# Side-chain replacements in a minibinder against NrdI

The target is protein NrdI: MMILYETMTGNVKRFLAKTGLDHQPISSVDQVNEPYVLVTNTIGFGDAPDHVKDFLARNGQYLIAVAASGNRNWGRNFARAADVVANMYHVPVLYKFELGGTEKDVIEFRERVKALAERSDKVKVLY

The starting binder: DFDRRFASLLRRFRASNDDDDPDSFDSQVTTAAARREFIRLYRRGLVPKKLQKNKNGEVLFVF

In silico complex, binder last:
């Protein structure tokens, strides 16, 4: 499963490192031609960063799910970048976590990526 | 185009399965899995008419 990320203060990068899953920053990729999960930071009053939005304008057709880091001090705006992206591209929110995430967050994120991969193999086609 | 076609299939799927919580873990994973398969079909020039769930709970695209 291709995992792409954006981070401002390193929280998302530290989270993904703890998961042990392969991951790349969006800055390392210009055009994506395979399905991917995005993990983004949240900025301002619960928005995705502008360069994440620009990346998705080029690559949104391969996005299958989004996760976000946030700060619970923002209440209803906690990790809202995930909601912004999910609504725009008709993809689910896979997970929301605070800052660099807890051990529980790491375990749950890994389980959700695994479930996605397993479920993808079981979607059927009827002619 | 791609996004509009998927959104239409998903909206009709959710309307047909109105007992599903769209924010549940199962629904989120199902949506992501369906989108991944839709990408594969769309790139091959295959556009399904419907996304549905059968009696066994299996998710499928119908042409």
């Amino acid at each position: 499963m291709m995992i792409l990320y954006e981070t401002m203060t390193g929280n998302v990068k530290r989270f993904l490192a703890k998961t042990g899953l392969d991951h790349q920053p969006i800055s390392s990729v210009d055009q994506v031609n395979e399905p991917y999960v995005l993990v983004t930071n949240t900025i301002g009053f619960g928005d995705a960063p502008d360069h994440v939005k620009d990346f998705l304008a080029r690559n949104g057709q391969y996005l299958i799910a989004v996760a976000a880091s946030g700060n619970r001090n923002w209440g209803r705006n906690f990790a809202r970048a995930a909601d912004v992206v999910a609504n725009m591209y008709h993809v689910p929110v896979l997970y929301k976590f605070e800052l660099g995430g807890t051990e529980k967050d790491v375990i749950e994120f890994r389980e959700r990526v695994k479930a996605l991969a397993e479920r993808s193999d079981k979607v059927k086609v009827l002619y | 185009d791609f996004d509009r076609r998927f959104a239409s299939l998903l909206r009709r799927f959710r309307a047909s399965n109105d007992d599903d919580d769209p924010d549940s873990f199962d629904s989120q994973v199902t949506t992501a899995a369906a989108r991944r398969e839709f990408i594969r079909l769309y790139r091959r020039g295959l556009v399904p008419k419907k996304l549905q769930k059968n009696k066994n709970g299996e998710v499928l695209f119908v042409f």

Every structure and binding effect described here comes from a prediction model, and none from a laboratory test.

## Asparagine in place of Asp3, alanine in place of Leu60

Q: Is this candidate worth synthesizing if the goal is tighter binding?

A: Probably not; predicted binding looks unchanged. Residue 3, in the binder's first helix, only grazes target Tyr89 and His90 either way. On the binder's second strand, alanine keeps leucine's contacts with target Lys124 and Leu126. The starting design remains the template, the best so far.

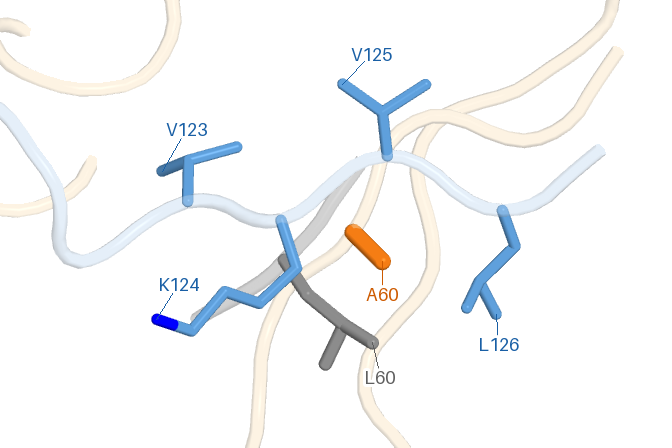
Alanine (orange) in place of binder Leu60 (gray), with target residues including Lys124 and Leu126 in blue. Only one of the repeated predictions is pictured each time, with dashes for its possible hydrogen bonds; only those that persist from model to model count as bonds in the text.

## Methionine in place of Glu37, glutamate in place of Leu46

Q: Would one expect this candidate to bind less well than the template?

A: No; better binding is expected. Met37, in the binder's second helix, rests on target Val123 as glutamate did, plausibly a better match for that nonpolar side chain. In a binder loop, Glu46 hydrogen-bonds to target Tyr127, which leucine hardly reached. Either could be responsible, and both enter the template.

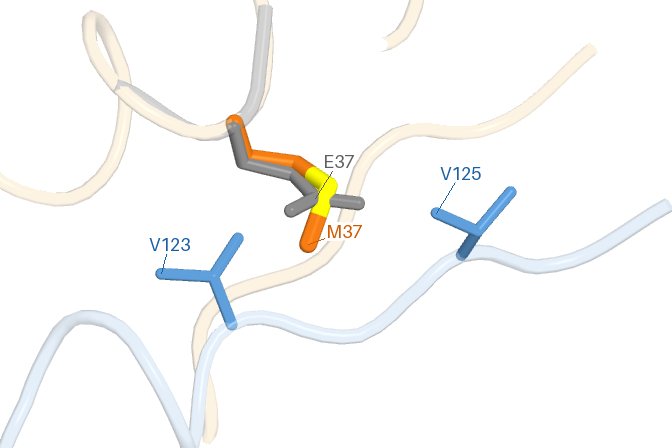
Methionine in place of Glu37, near target Val123 and Val125.

## Tyrosine in place of Phe25, leucine in place of Arg36

Q: Do these second-helix replacements make a weaker binder?

A: No, modelled binding is about the same. Tyrosine keeps phenylalanine's contact with target Arg112 but loses Ala115. Leucine meets target Pro35, Ile64 and Ser120 just as arginine did, suggesting that the charge is dispensable. The template stands.

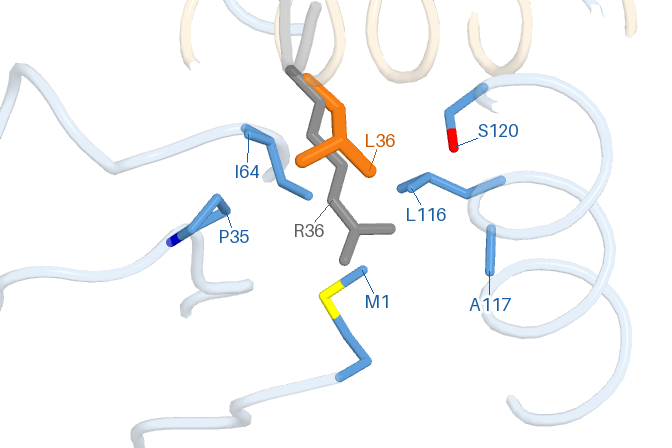
Leucine in place of Arg36, near target Pro35, Ile64 and Ser120.

## Isoleucine in place of Thr31, leucine in place of Val59

Q: Is binding lower or higher after these replacements?

A: Far lower, by prediction, and the binder cannot be placed reliably. In the template, Thr31 lies against target Pro92, and Val59 shares a backbone hydrogen bond with target Lys124. Extra bulk may disturb either the helix contact or the strand pairing. Neither replacement is kept.

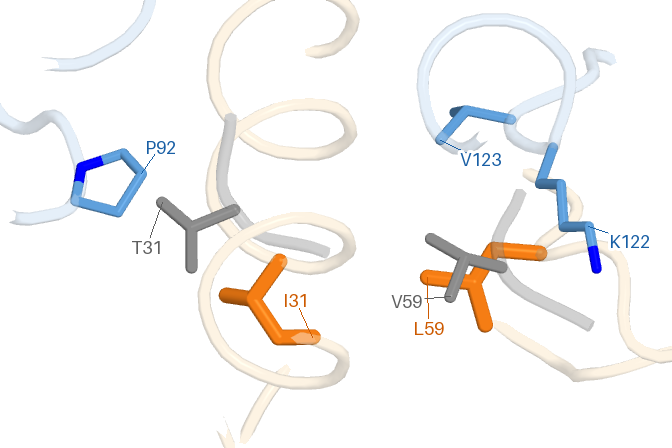
Isoleucine in place of Thr31 and leucine in place of Val59, with target Pro92, Lys122 and Val123.

## Tyrosine in place of Asp3, asparagine in place of Val62

Q: For tighter binding, is this candidate worth making?

A: No, it is predicted to bind far worse, with no trustworthy pose. The template, which stays, has Asp3 at the fringe and Val62 against target Leu126. A polar asparagine may spoil that hydrophobic strand contact, though tyrosine could also be to blame.

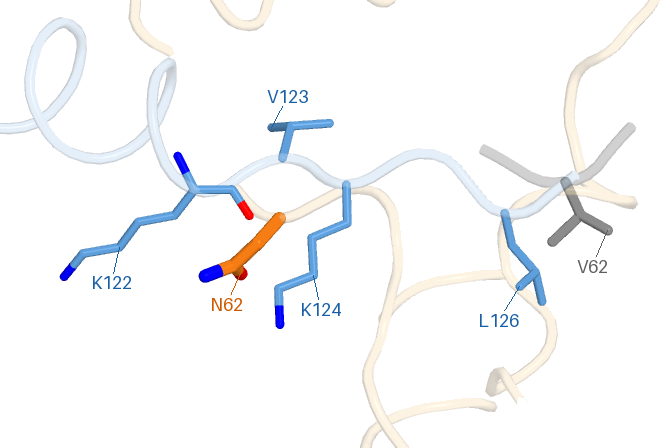
Asparagine in place of Val62, overlaid on the earlier pose near target Lys124 and Leu126.

## Tyrosine in place of Arg44

Q: Should we expect poorer binding with tyrosine in place of binder Arg44?

A: Yes, much poorer binding is expected, and the pose becomes uncertain. This second-helix arginine only brushes target Tyr127, so its contacts do not explain the loss. It stays in the template.

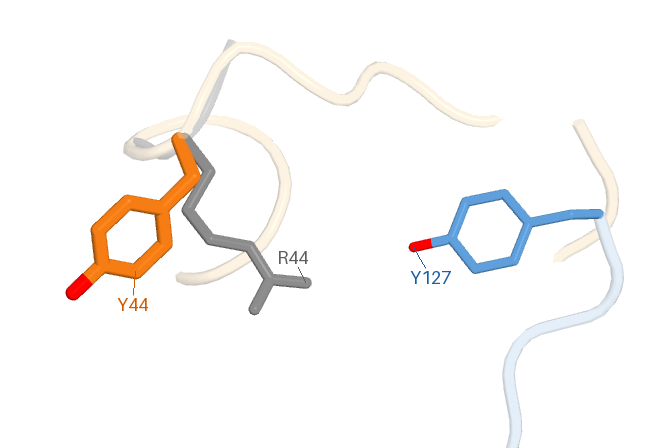
Tyrosine in place of Arg44, overlaid on the earlier pose beside target Tyr127.

## Glutamine in place of Arg35

Q: Does glutamine in place of Arg35 weaken the binder?

A: Yes, greatly in the model, which finds no dependable pose. From the second helix, arginine hydrogen-bonds to the target backbone at Gly60, Leu63 and Tyr89 while lying against Ile64 and Val91. Shorter, neutral glutamine probably cannot span that network, and arginine stays.

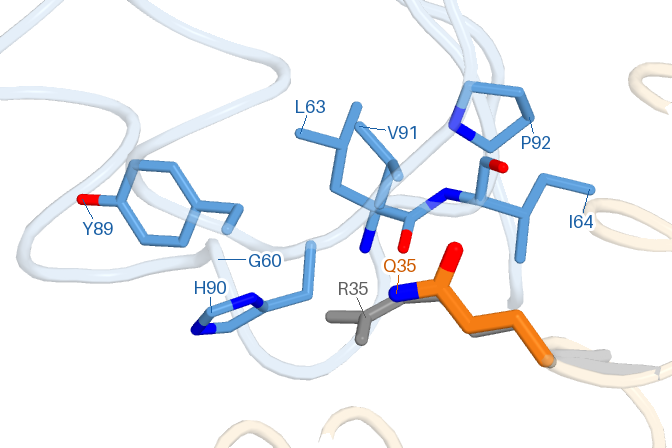
Glutamine in place of Arg35, overlaid on the earlier pose among target Gly60, Leu63 and Tyr89.

## Leucine in place of Ala33

Q: Does binding fall or rise with leucine in place of binder Ala33?

A: Predicted binding falls sharply. Alanine sits against target Arg119 and Ser120, and leucine also reaches Ile64 and Val123. But the binder shifts, and its first helix loses target Gln61 and His90. The larger side chain seems to act as a wedge, and the template keeps alanine.

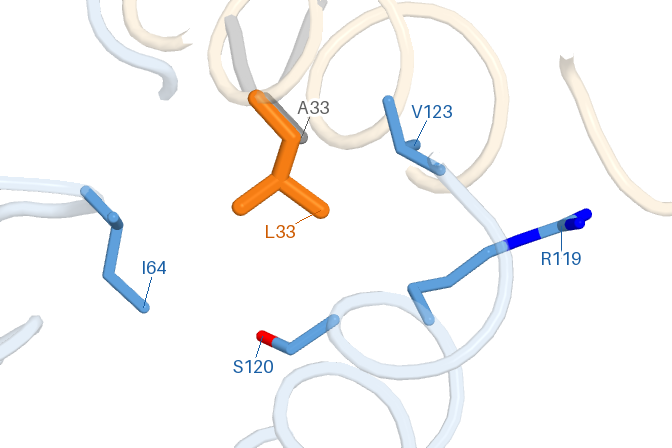
Leucine in place of Ala33 near target Arg119 and Ser120, with the old binder overlaid on the new pose.

## Threonine in place of Val29, serine in place of Arg36

Q: Does this candidate merit synthesis as a tighter binder?

A: No, it is predicted to bind less well. Threonine loses valine's contact with target Ala115. Serine trades arginine's packing against target Pro35, Ile64 and Ser120 for a hydrogen bond to the Gln61 backbone, and the pose moves. Lost nonpolar surface at either site may be the cause. The template holds.

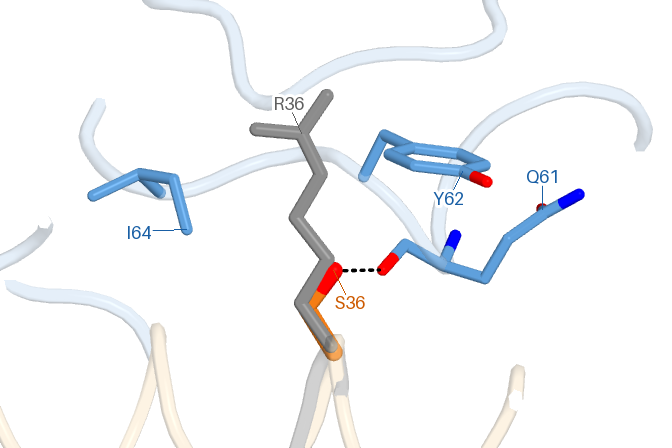
Serine in place of Arg36 near target Gln61 and Ile64, with the old binder overlaid on the new pose.

## Isoleucine in place of Val29

Q: Is binding expected to weaken with isoleucine in place of binder Val29?

A: No, it is predicted to strengthen. Isoleucine touches the same target residues, Ala115, Leu116 and Arg119, and its extra carbon probably fills the space along that helix better. Binder Phe6 also gains contact with target His90. Ile29 joins the template.

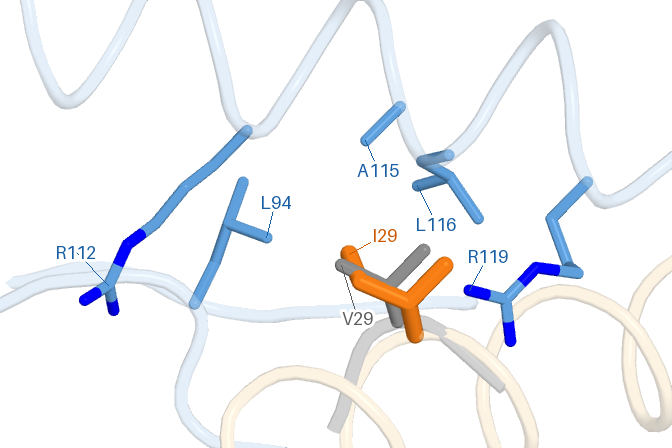
Isoleucine in place of Val29, with target Ala115, Leu116 and Arg119.

## Glutamate in place of Ile29, isoleucine in place of Thr30

Q: Do these neighbouring replacements weaken the binder?

A: Yes, computed binding is far weaker. Glutamate forms salt bridges with target Arg119 and Lys122 but gives up Ala115 and Leu116, while binder position 30 loses its hydrogen bond to Arg119. Apparently the new charge pairs cannot repay those losses. Both replacements are dropped.

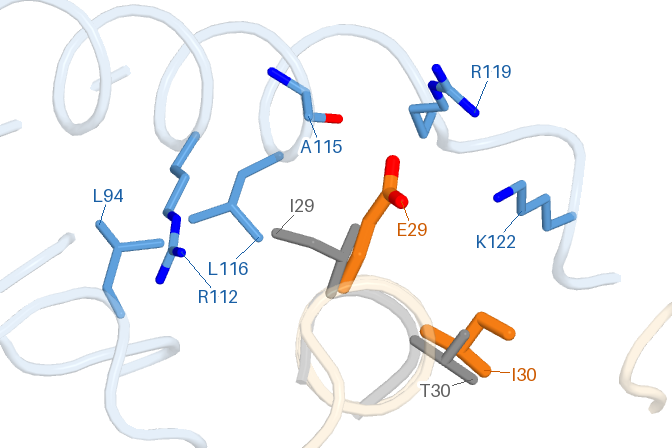
Glutamate in place of Ile29 and isoleucine in place of Thr30, near target Leu116, Arg119 and Lys122.

## Alanine in place of Ile29, glycine in place of Arg36

Q: Is binding lower or higher with these smaller residues?

A: Lower, the model predicts. Alanine retains target Arg119 but loses Ala115 and Leu116, and glycine scarcely reaches arginine's partners, target Pro35 and Ile64. Thinner packing is a likely reason, and glycine may also loosen the helix. The template is unchanged.

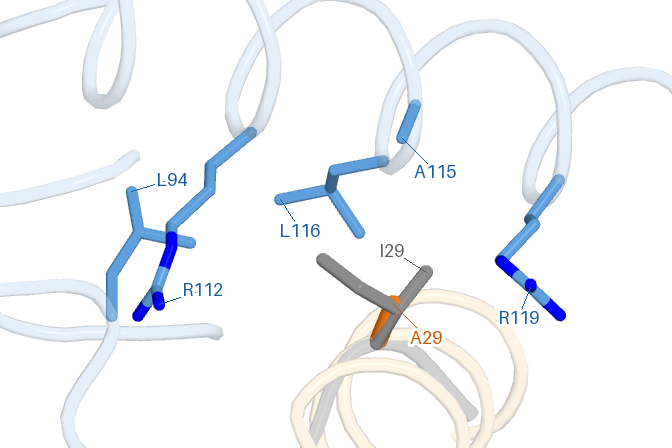
Alanine in place of Ile29, with target Ala115, Leu116 and Arg119.

## Alanine in place of Leu60

Q: Is alanine in place of binder Leu60, on its own, worth making for tighter binding?

A: Probably not; computed binding stays level. Both side chains meet target Lys124 and Leu126, so leucine's extra bulk appears to add little. The template retains leucine.

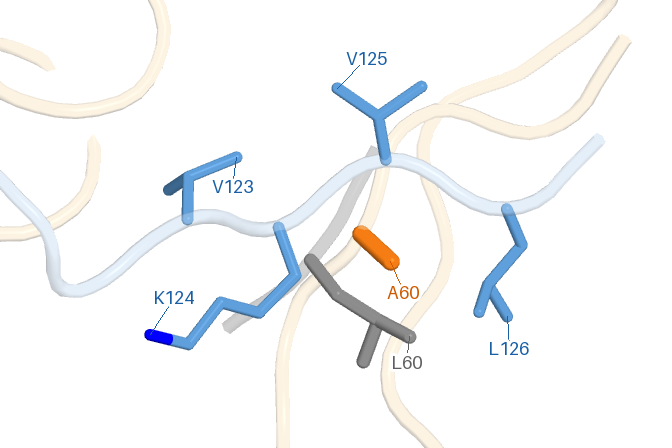
Alanine in place of Leu60, beside target Lys124 and Leu126.

## Glutamine in place of Arg36, valine in place of Arg43

Q: Should this candidate be expected to bind less well than the template?

A: No, comparable binding is expected. Glutamine preserves contact with target Pro35 and Ile64 and adds a hydrogen bond to Ser120, while valine takes over the contact with target Tyr62. Neither charge seems essential, but the template stays as it is.

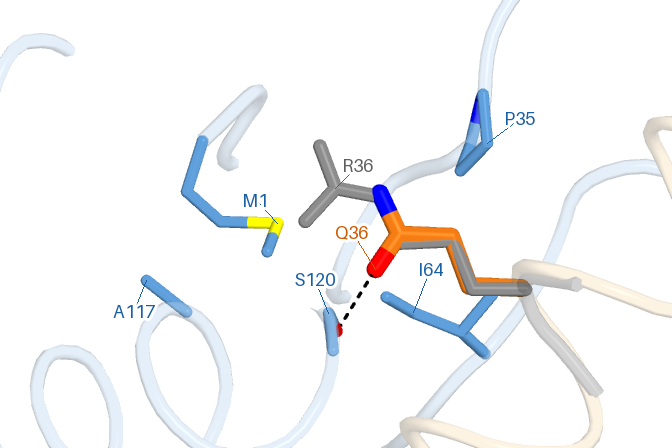
Glutamine in place of Arg36, with target Pro35, Ile64 and Ser120.

## Asparagine in place of Asp3, alanine in place of Leu60, on the current template

Q: Does this pair, now alongside binder Ile29, Met37 and Glu46, make a weaker binder?

A: No, a stronger one is predicted, and both enter the template. Alanine keeps target Lys124 and Leu126, while asparagine skims target Gly60 as well as Tyr89 and His90. Elsewhere, binder Asp26 gains a salt bridge to target Lys122. Since alanine alone changes little, asparagine seems to make the difference, though its faint contacts do not show how. The same pair is neutral on the starting design, so context matters.

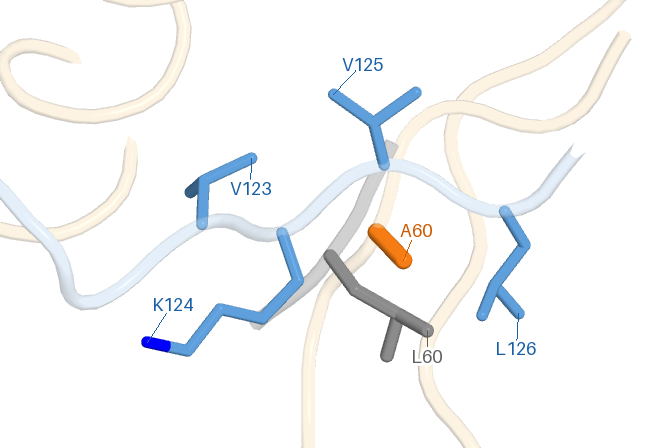
Alanine in place of Leu60, along target Val123 to Leu126.

## Valine in place of Ile39

Q: Is binding lower or higher with valine in place of binder Ile39?

A: Neither; the prediction is essentially the same. Both branched side chains lean on target Tyr62 from the second helix, so the smaller apparently suffices. Isoleucine remains.

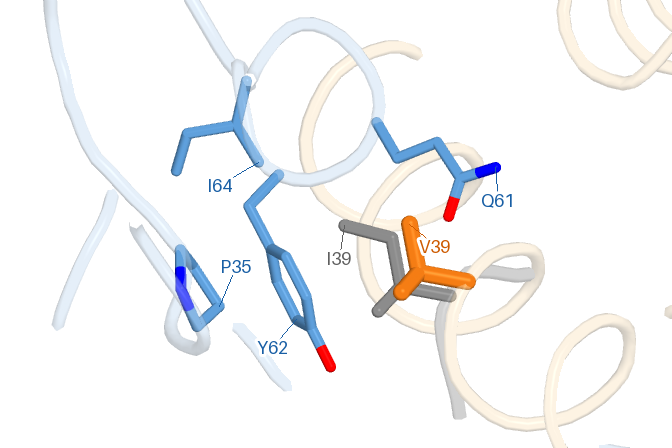
Valine in place of Ile39, near target Pro35 and Tyr62.

## Leucine in place of Ala7, aspartate in place of Phe63

Q: Is this candidate worth synthesizing for a tighter hold?

A: No, it is predicted to bind far worse, without a reliable pose. Template Ala7 touches target His90, and the terminal Phe63 lies against target Val125 and Tyr127 while pairing its backbone with Leu126. Leucine may crowd the first site, or aspartate's charge may clash with the hydrophobic second. Neither is adopted.

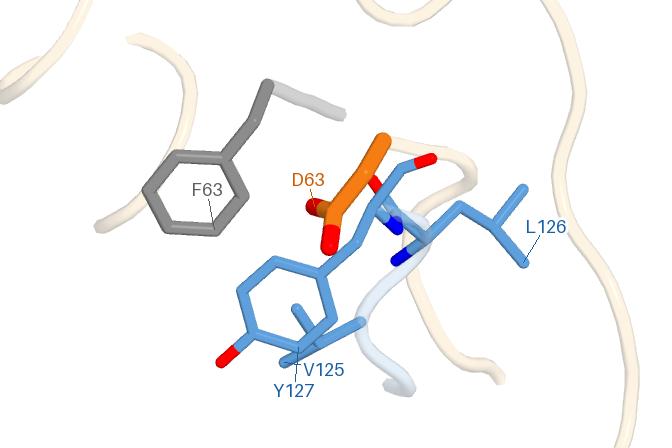
Aspartate in place of Phe63, overlaid on the earlier pose near target Val125 and Tyr127.

## What NrdI wants from a binder

The best design overall: DFNRRFASLLRRFRASNDDDDPDSFDSQITTAAARRMFIRLYRRGEVPKKLQKNKNGEVAFVF

It carries Asn3, Ile29, Met37, Glu46 and Ala60, and is predicted to bind far better than the start, with a confidently modelled interface.

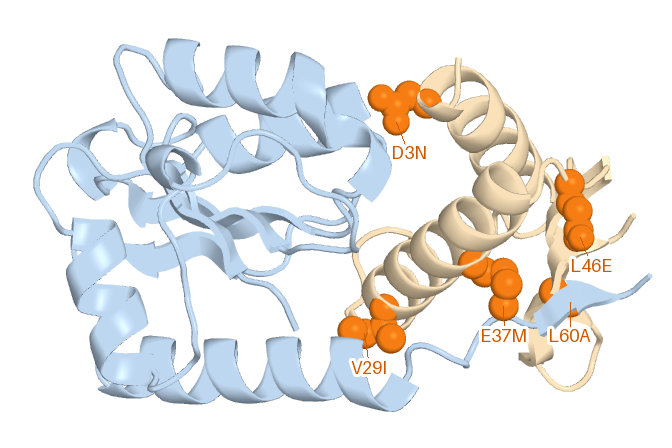
The final complex, with the target pale blue, the binder pale orange and the replaced side chains as orange spheres.

The predictions favor a closely fitted second helix. Binder Arg35 bonds to the target backbone, position 33 stays small, and position 29 does best with isoleucine against target Ala115, Leu116 and Arg119. Binder position 36 accepts arginine, leucine or glutamine, all long enough to cover target Pro35 and Ile64.

They also favor a binder strand paired with the backbone of target Lys124 and Leu126, keeping the binder's hydrophobic Val59, Val62 and Phe63, although the evidence comes from double replacements. Binder Met37 and Glu46 help as a pair, offering a nonpolar partner to target Val123 and a hydrogen bond to Tyr127. Binder Asn3 with Ala60 helps only on the later template.

On the binder, the predictions argue against bulk at 33, glutamine at 35 and tyrosine at 44. Less certainly, since these come only in pairs, they disfavor small or polar residues at 29 and very short ones at 36.